Mutating a minibinder against a phage gp6-like head-tail connector protein

Our target is a phage gp6-like head-tail connector protein from Hyphomicrobiales, or possibly one domain of it: MIVSFETSALRALCASLDAAERELGADDARSLNTILSDIEALDTANEFLELAMDDARVLSSNAIEVAVGREHRAILVPVGVRYRIQPDGSPDWSTVRYLKLTALPPRR

Our starting design is an 86-residue minibinder: MQYITRYVEVAGRTVRMDVKAEQLAPNRYAVDVRVFLLGRDGKPLRELARVKREVTDDPAKSVRLIVEGDGLVLEIEGDIYPLDLQ

Computed backbone of the complex, before any changes:
């Protein structure tokens, strides 16, 4: 599954372990690399939600929040034109094939 | 006015992306992105996509073709436009 990035700065951050370590710290940078690798190995966002279990949840904004090590979280939104919306307005995550990383905020 | 051309090969097919970009302000660009499936003579057989929009970052970095298995997607500043090769 393809992960895109809200900004070229986020893409550059995620493409360089050194940049990620400087911004997030070593442990959280490795966690981020694992998360992105897991997403890339899967076909749908639903498969990722099942893999991540308690580390991920769907927010009321219909974004996926994923724990990134101990101090950060990743915010991922569905993108692309071919995923389905369920009657309650939420995405059918089994039809979501593309995610965009929008932010890496600190944990709440 | 900036003109960018990229070529990608996927599943035995050649695809050309043309980007026409005009800087409207600092961190604001108007792009006209056209994607073509090419024939063996190198001429366009079919237009796969045309997207006109604004981007906030250098069009050379913010507009990309990404190979996905036997398929291809156009990415513009994180937005995904799947391309139908057949």
């Amino acid at each position: 599954m393809i992960v895109s990035f809200e900004t070229s700065a986020l893409r550059a951050l995620c493409a360089s372990l050194d940049a990620a370590e400087r911004e997030l710290g070593a442990d959280d940078a490795r966690s981020l690399n694992t998360i992105l690798s897991d997403i890339e190995a899967l076909d749908t966002a639903n498969e990722f939600l099942e893999l991540a279990m308690d580390d991920a949840r769907v927010l009321s904004s219909n974004a996926i929040e994923v724990a990134v090590g101990r101090e950060h979280r990743a915010i991922l939104v569905p993108v692309g034109v071919r995923y389905r919306i369920q009657p309650d307005g939420s995405p059918d995550w089994s039809t979501v094939r593309y995610l965009k990383l929008t932010a890496l905020p600190p944990r709440r | 006015m900036q003109y960018i051309t990229r070529y990608v090969e996927v599943a035995g097919r050649t695809v050309r992306m043309d980007v026409k970009a005009e800087q409207l302000a600092p961190n604001r660009y108007a792009v006209d992105v056209r994607v073509f499936l090419l024939g063996r003579d190198g001429k366009p057989l079919r237009e796969l996509a045309r997207v006109k929009r604004e981007v906030t970052d250098d069009p050379a970095k913010s507009v990309r073709l990404i190979v996905e298995g036997d398929g291809l997607v156009l990415e513009i500043e994180g937005d995904i436009y799947p391309l139908d090769l057949q």

The site combines the target's N-terminal stretch, including I2, S4, S8 and R11, with a patch around Y98 and K100. The binder meets it with three strands and nearby loops. Every structure I describe is computed, and every change in binding is a prediction rather than a measurement. We make each mutant from the best design so far and compare the two. Mutations are always in the binder.

We begin with R64E, on strand 5, where the arginine rests against the target's R11 despite their shared positive charge. The prediction: binding deteriorates. The model cannot place this mutant with confidence, so we keep arginine. Pairing opposite charges looks attractive on paper, but arginine's long side chain may simply fit better here.

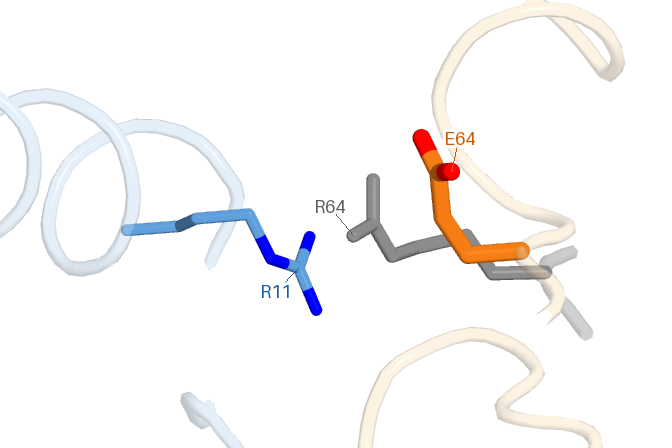
R64E beside the target's R11, with the old side chain gray, the new one orange and the target residue blue. Dashes in these pictures mark polar contacts in a single prediction; a bond that most other predictions lack is treated as absent in the text.

A25G changes a strand 2 alanine that has no steady contact with the target. My reading of the prediction is that binding is about unchanged. Glycine makes no contact either, as we might expect away from the interface, and alanine stays.

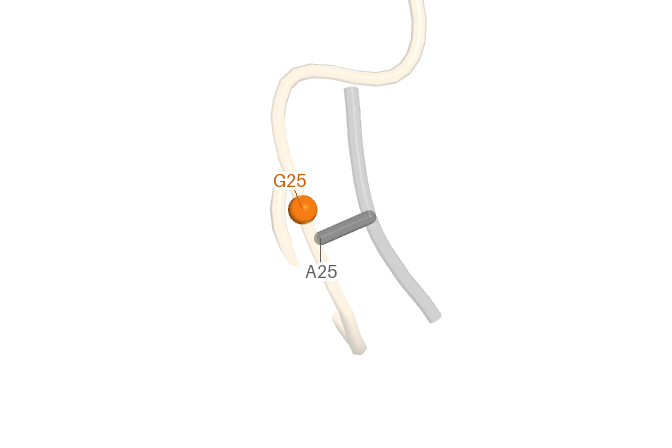
A25G, with no target residue near enough to draw.

D57L replaces a loop aspartate that hydrogen-bonds to the target's S8. This is predicted to make a far looser binder, and we set it aside. No reliable pose emerges, plausibly because leucine's side chain cannot form that bond.

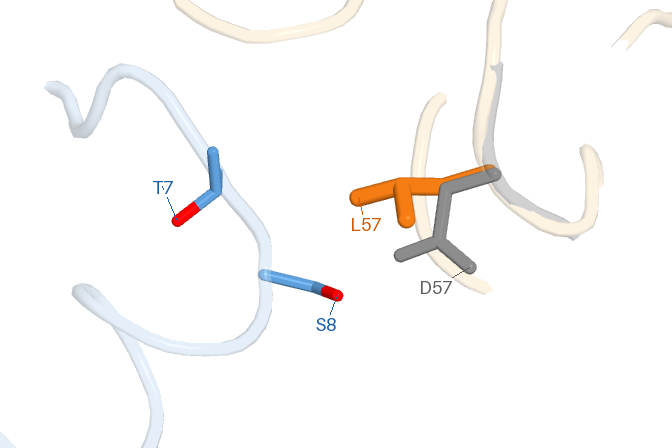
D57L, overlaid on the earlier pose, with target T7 and S8.

Now take G71E, on strand 6, where glycine has no lasting contact. If the binder takes on this mutation, its engagement with the target is expected to be enhanced. The glutamate forms a salt bridge with the target's R97, hydrogen-bonds to Y98 and lies against I2 and Y98. These gains apparently outweigh a lost salt bridge between binder D79 and target K100. This becomes the best design so far.

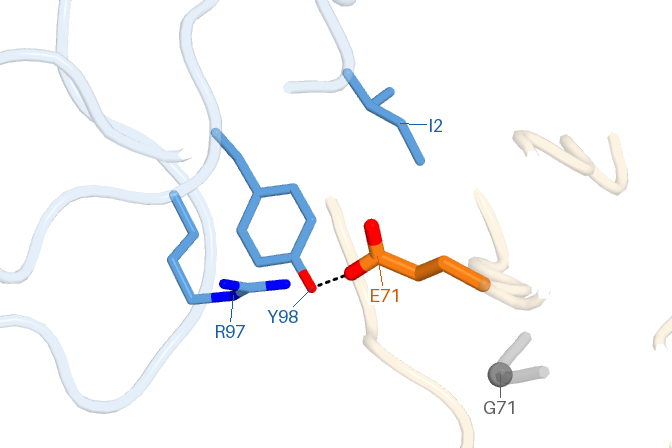
G71E with target I2, R97 and Y98.

D57E lengthens the aspartate bonded to target S8 by one carbon. With this mutation, the modelled complex is more stable. Glutamate bonds to both the side chain and the backbone of S8, and nestles against T7 and S8. The extra reach probably positions the carboxylate better, and we carry it forward.

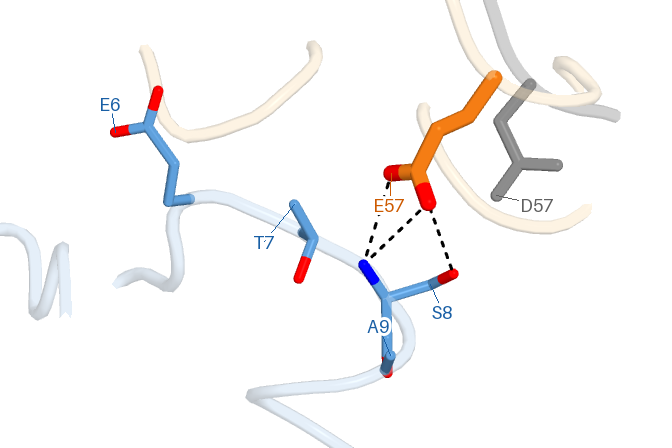
D57E with target E6, T7, S8 and A9.

R64Y puts an aromatic ring where arginine leans on the target's R11. In the calculation, this renders the binder less sticky. Tyrosine still touches R11, and binder E75 gains a hydrogen bond to the backbone of target F5, so the contacts do not explain the decline. Arginine stays.

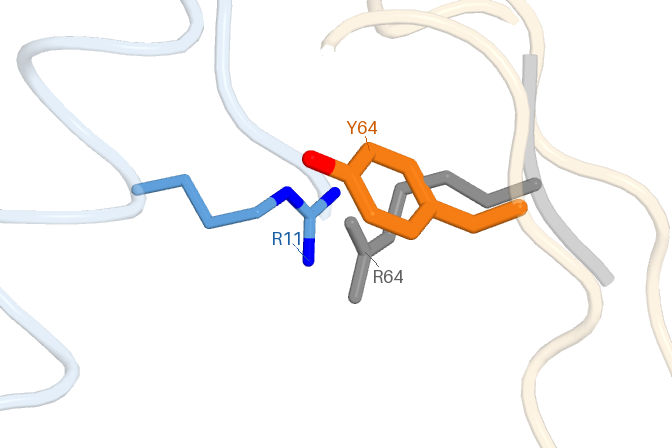
R64Y beside target R11.

E57R reverses the charge of the glutamate holding the target's T7 and S8. The computed result: binding deteriorates sharply. The mutant finds no convincing position, and we keep glutamate. Arginine is bulkier and donates hydrogen bonds where the target seems to need an acceptor.

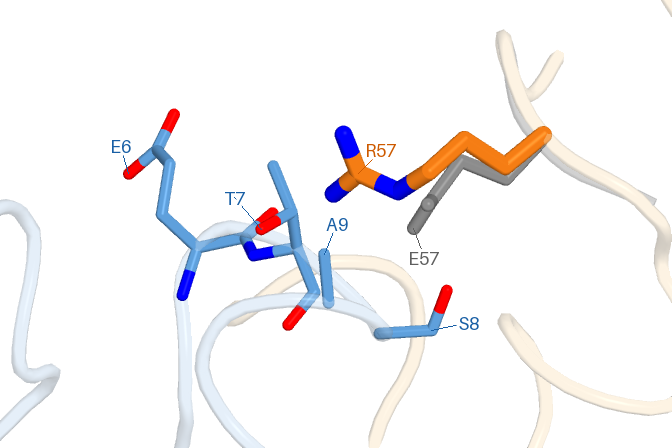
E57R, overlaid on the earlier pose, with target E6, T7, S8 and A9.

E77L changes a loop glutamate that only grazes the target's F5 and E6. Going by the model, I expect binding to stay about the same. Leucine grazes the same pair, probably too lightly for its chemistry to matter, so we leave E77 in place.

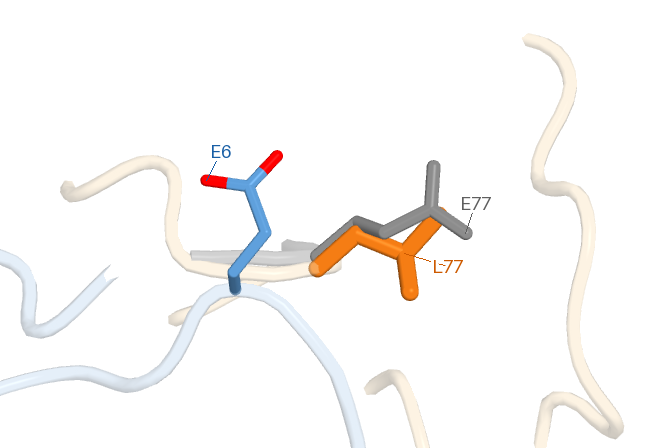
E77L beside target E6.

E75T alters a strand 6 glutamate that touches target S4 and forms a salt bridge with R11. The predicted effect is a much looser binder, without a dependable pose. Losing the negative charge near R11 may be responsible, though threonine's branched shape could also contribute. We do not keep it.

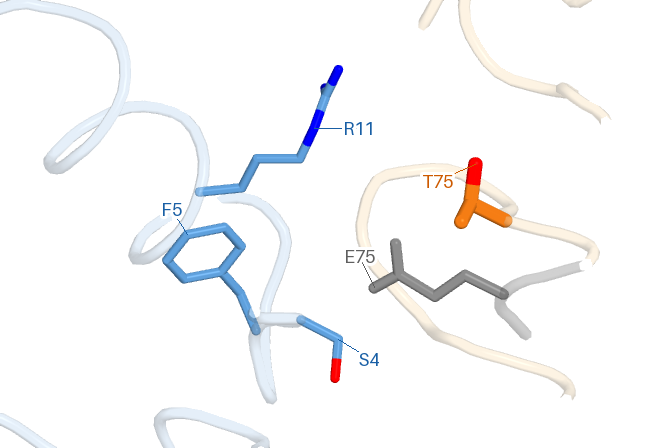
E75T with target S4, F5 and R11.

Consider E68K, on strand 5, where glutamate currently rests on the target's I2. If the binder takes on lysine, its predicted engagement is enhanced. Lysine keeps the I2 contact and hydrogen-bonds to the backbone of target M1 and E40. Its amino group can donate to backbone carbonyls, which a carboxylate cannot, and that likely explains the gain. K68 joins the best design so far.

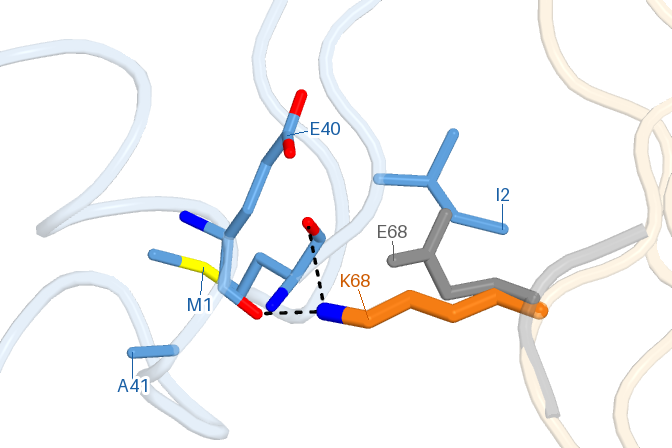
E68K with target M1, I2, E40 and A41.

G78S adds a side chain to a loop glycine whose backbone hydrogen-bonds to target S4. Assuming the binder acquires it, the complex is predicted to be far less stable. The backbone bond survives, serine touches target E6, and binder K68 meets target M1. However, binder E57 loses its hold on T7 and the S8 backbone, and binder E75 comes away from S4. The side chain may push neighbouring contacts out of line, and we retain glycine.

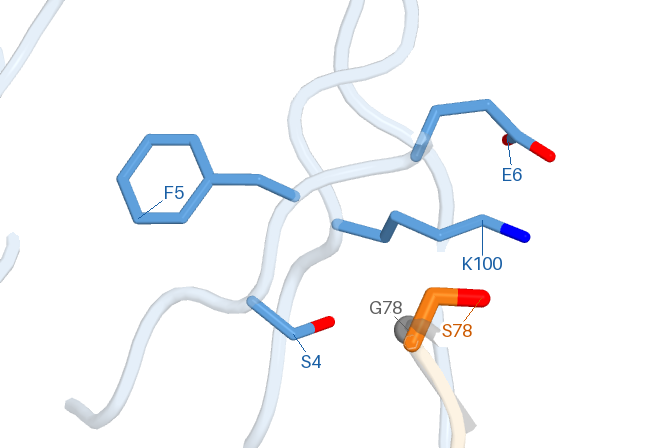
G78S with target S4, F5, E6 and K100.

G78N puts asparagine in place of that same glycine, the backbone partner of target S4. The modelled binder becomes far less sticky and has no trustworthy placement, so glycine stays. Space may be tight, or the loop may need glycine's unusual backbone freedom.

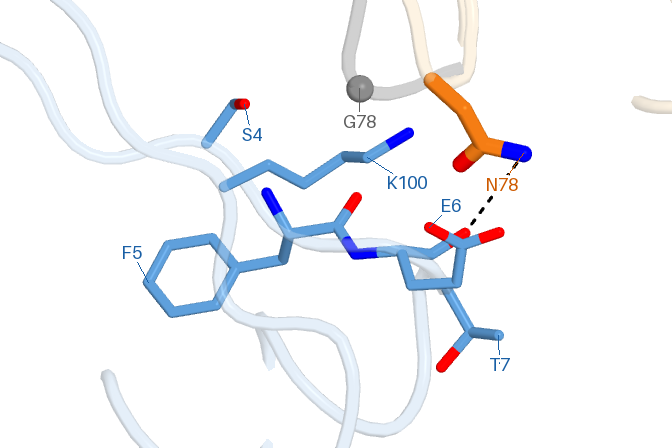
G78N with target S4, F5, E6, T7 and K100.

I80S takes us to strand 7, where isoleucine sits against the target's S4, V79 and Y98. The forecast: binding falls off steeply. The model cannot settle on a complex, presumably because a small polar serine cannot replace that hydrophobic packing. We keep isoleucine.

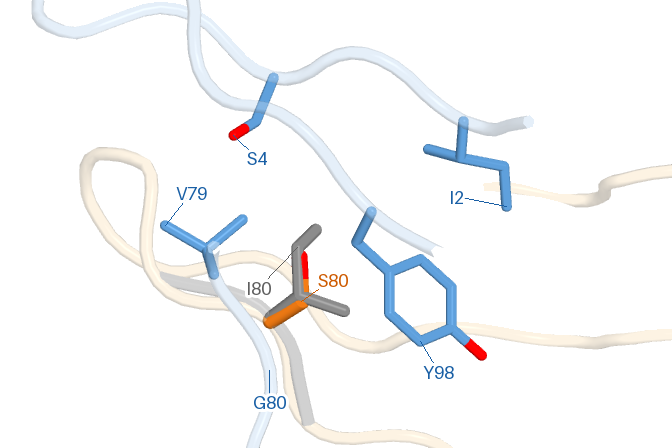
I80S, overlaid on the earlier pose, with target I2, S4, V79, G80 and Y98.

G78A adds just a methyl group to the glycine bonded to target S4. My expectation from the model is that this greatly weakens binding. The pose is uncertain, and glycine remains. Since alanine, serine and asparagine all fare badly, the difficulty seems to be having a side chain at all.

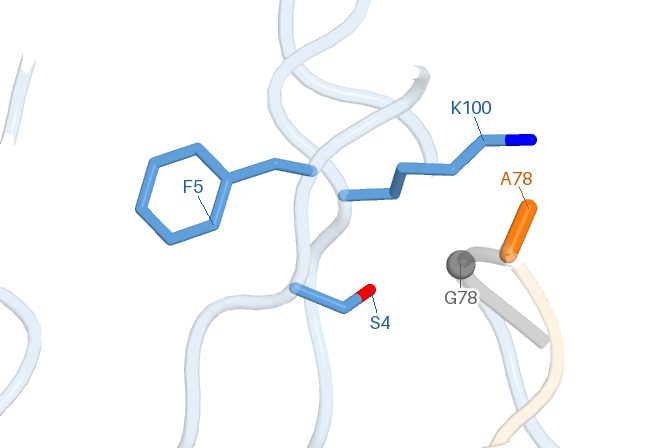
G78A with target S4, F5 and K100.

Q23R changes a strand 2 glutamine with no regular partner on the target. The binder is predicted to be neither appreciably tighter nor looser. Binder I80 picks up a contact with target G80, but the arginine appears too distant to engage, and we stay with glutamine.

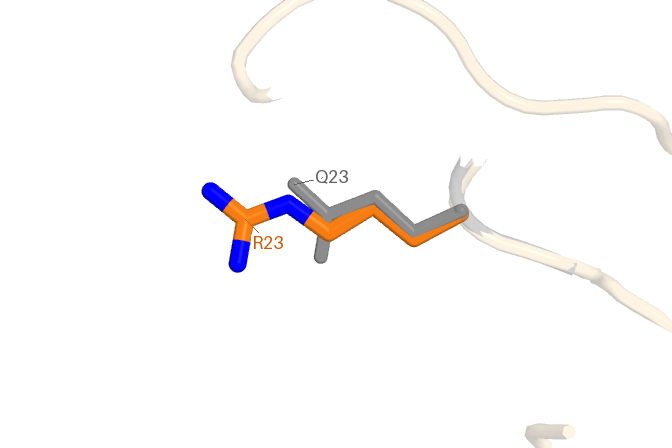
Q23R, with no target residue near enough to draw.

E57D shortens the glutamate that touches target T7 and bonds to the side chain and backbone of S8. If the binder returns to aspartate, its computed engagement is impaired. Aspartate only brushes S8, supporting the idea that reach matters, so E57 stays.

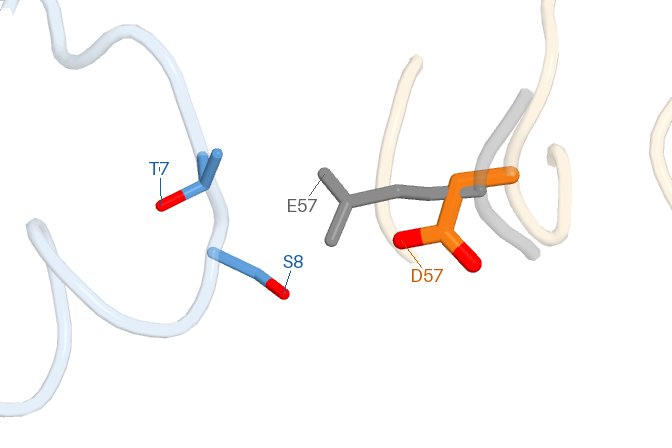
E57D with target T7 and S8.

E71Y replaces the glutamate that pairs with target R97 and both touches and hydrogen-bonds to Y98. With tyrosine, the complex is expected to be much less stable. The ring makes no steady contact, and the likely cost is the lost carboxylate, which served both partners. We keep glutamate.

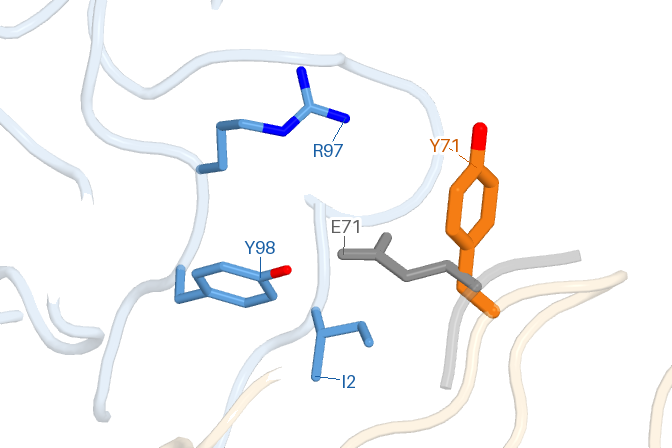
E71Y with target I2, R97 and Y98.

E75D shortens the glutamate that lies on target S4 and pairs with R11. In the model, this renders the binder stickier, and we adopt it. Aspartate itself hardly reaches S4 and loses the salt bridge. Elsewhere, though, the backbone of binder K61 gains a hydrogen bond to target R11, and binder D84 forms a salt bridge with target R82. Perhaps the shorter acid lets the binder settle differently while keeping negative charge nearby, which threonine could not offer.

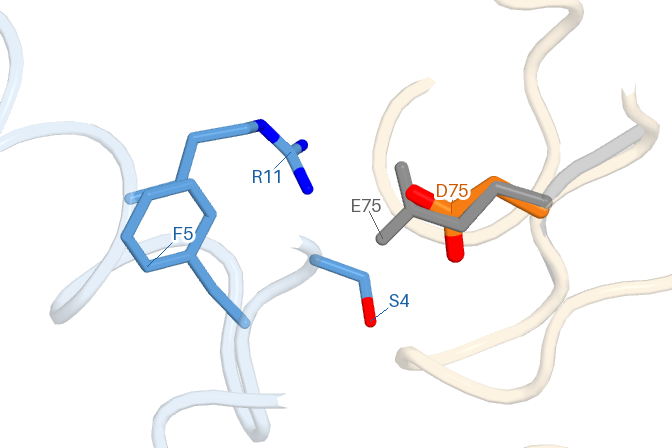
E75D with target S4, F5 and R11.

E57N puts a neutral amide in place of the glutamate holding target T7 and S8. This makes for a far looser binder in the prediction, and we retain glutamate. Asparagine has no lasting contact, probably because it gives up both reach and charge.

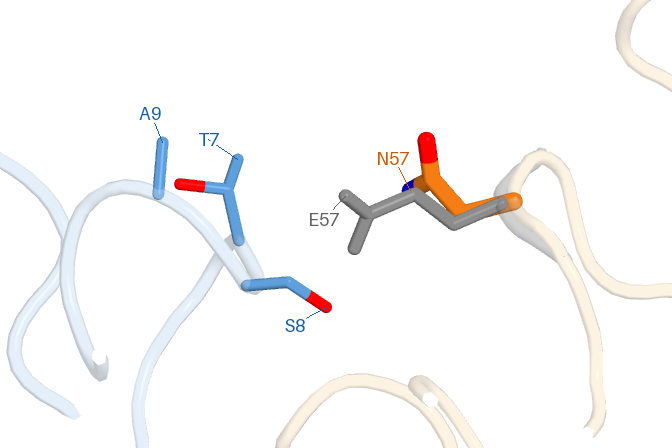
E57N with target T7, S8 and A9.

The best design overall therefore carries D57E, E68K, G71E and E75D. It is predicted to bind far better than the start, with a confidently modelled interface. Here is its sequence: MQYITRYVEVAGRTVRMDVKAEQLAPNRYAVDVRVFLLGRDGKPLRELARVKREVTEDPAKSVRLIVKGDELVLDIEGDIYPLDLQ

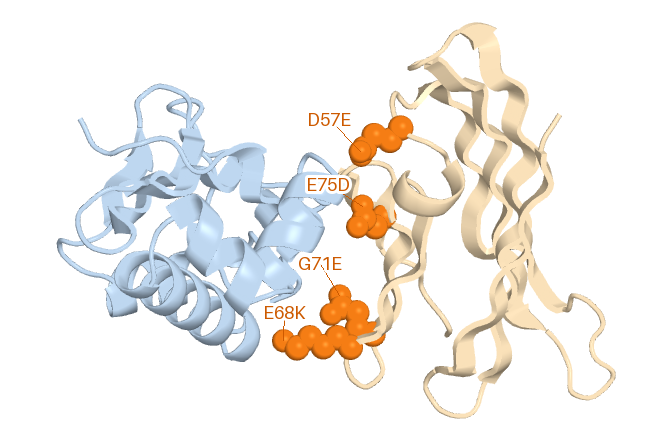
The whole final complex, with the target pale blue, the binder pale orange and side chains that differ from the start as orange spheres.

So what does this target want? The predictions favor a hydrophobic centre, with the binder's I66 and V73 against target I2, and its V73, I80 and P82 against target Y98. Around that, they favor glutamate at 57 to reach target S8, glutamate at 71 for target R97 and Y98, and lysine at 68 to donate a hydrogen bond to the target's backbone. Binder D79 and D84 add salt bridges to target K100 and R82, though neither is tested by mutation. Position 75 does best with aspartate among the residues tried, and 64 with arginine, despite the like charge next to it.

The predictions argue against adding a side chain at 78, making 80 small and polar, putting tyrosine at 71 or threonine at 75, and giving up either length or negative charge at 57. The changes tried at 23, 25 and 77, away from the interface or on its fringe, make little predicted difference.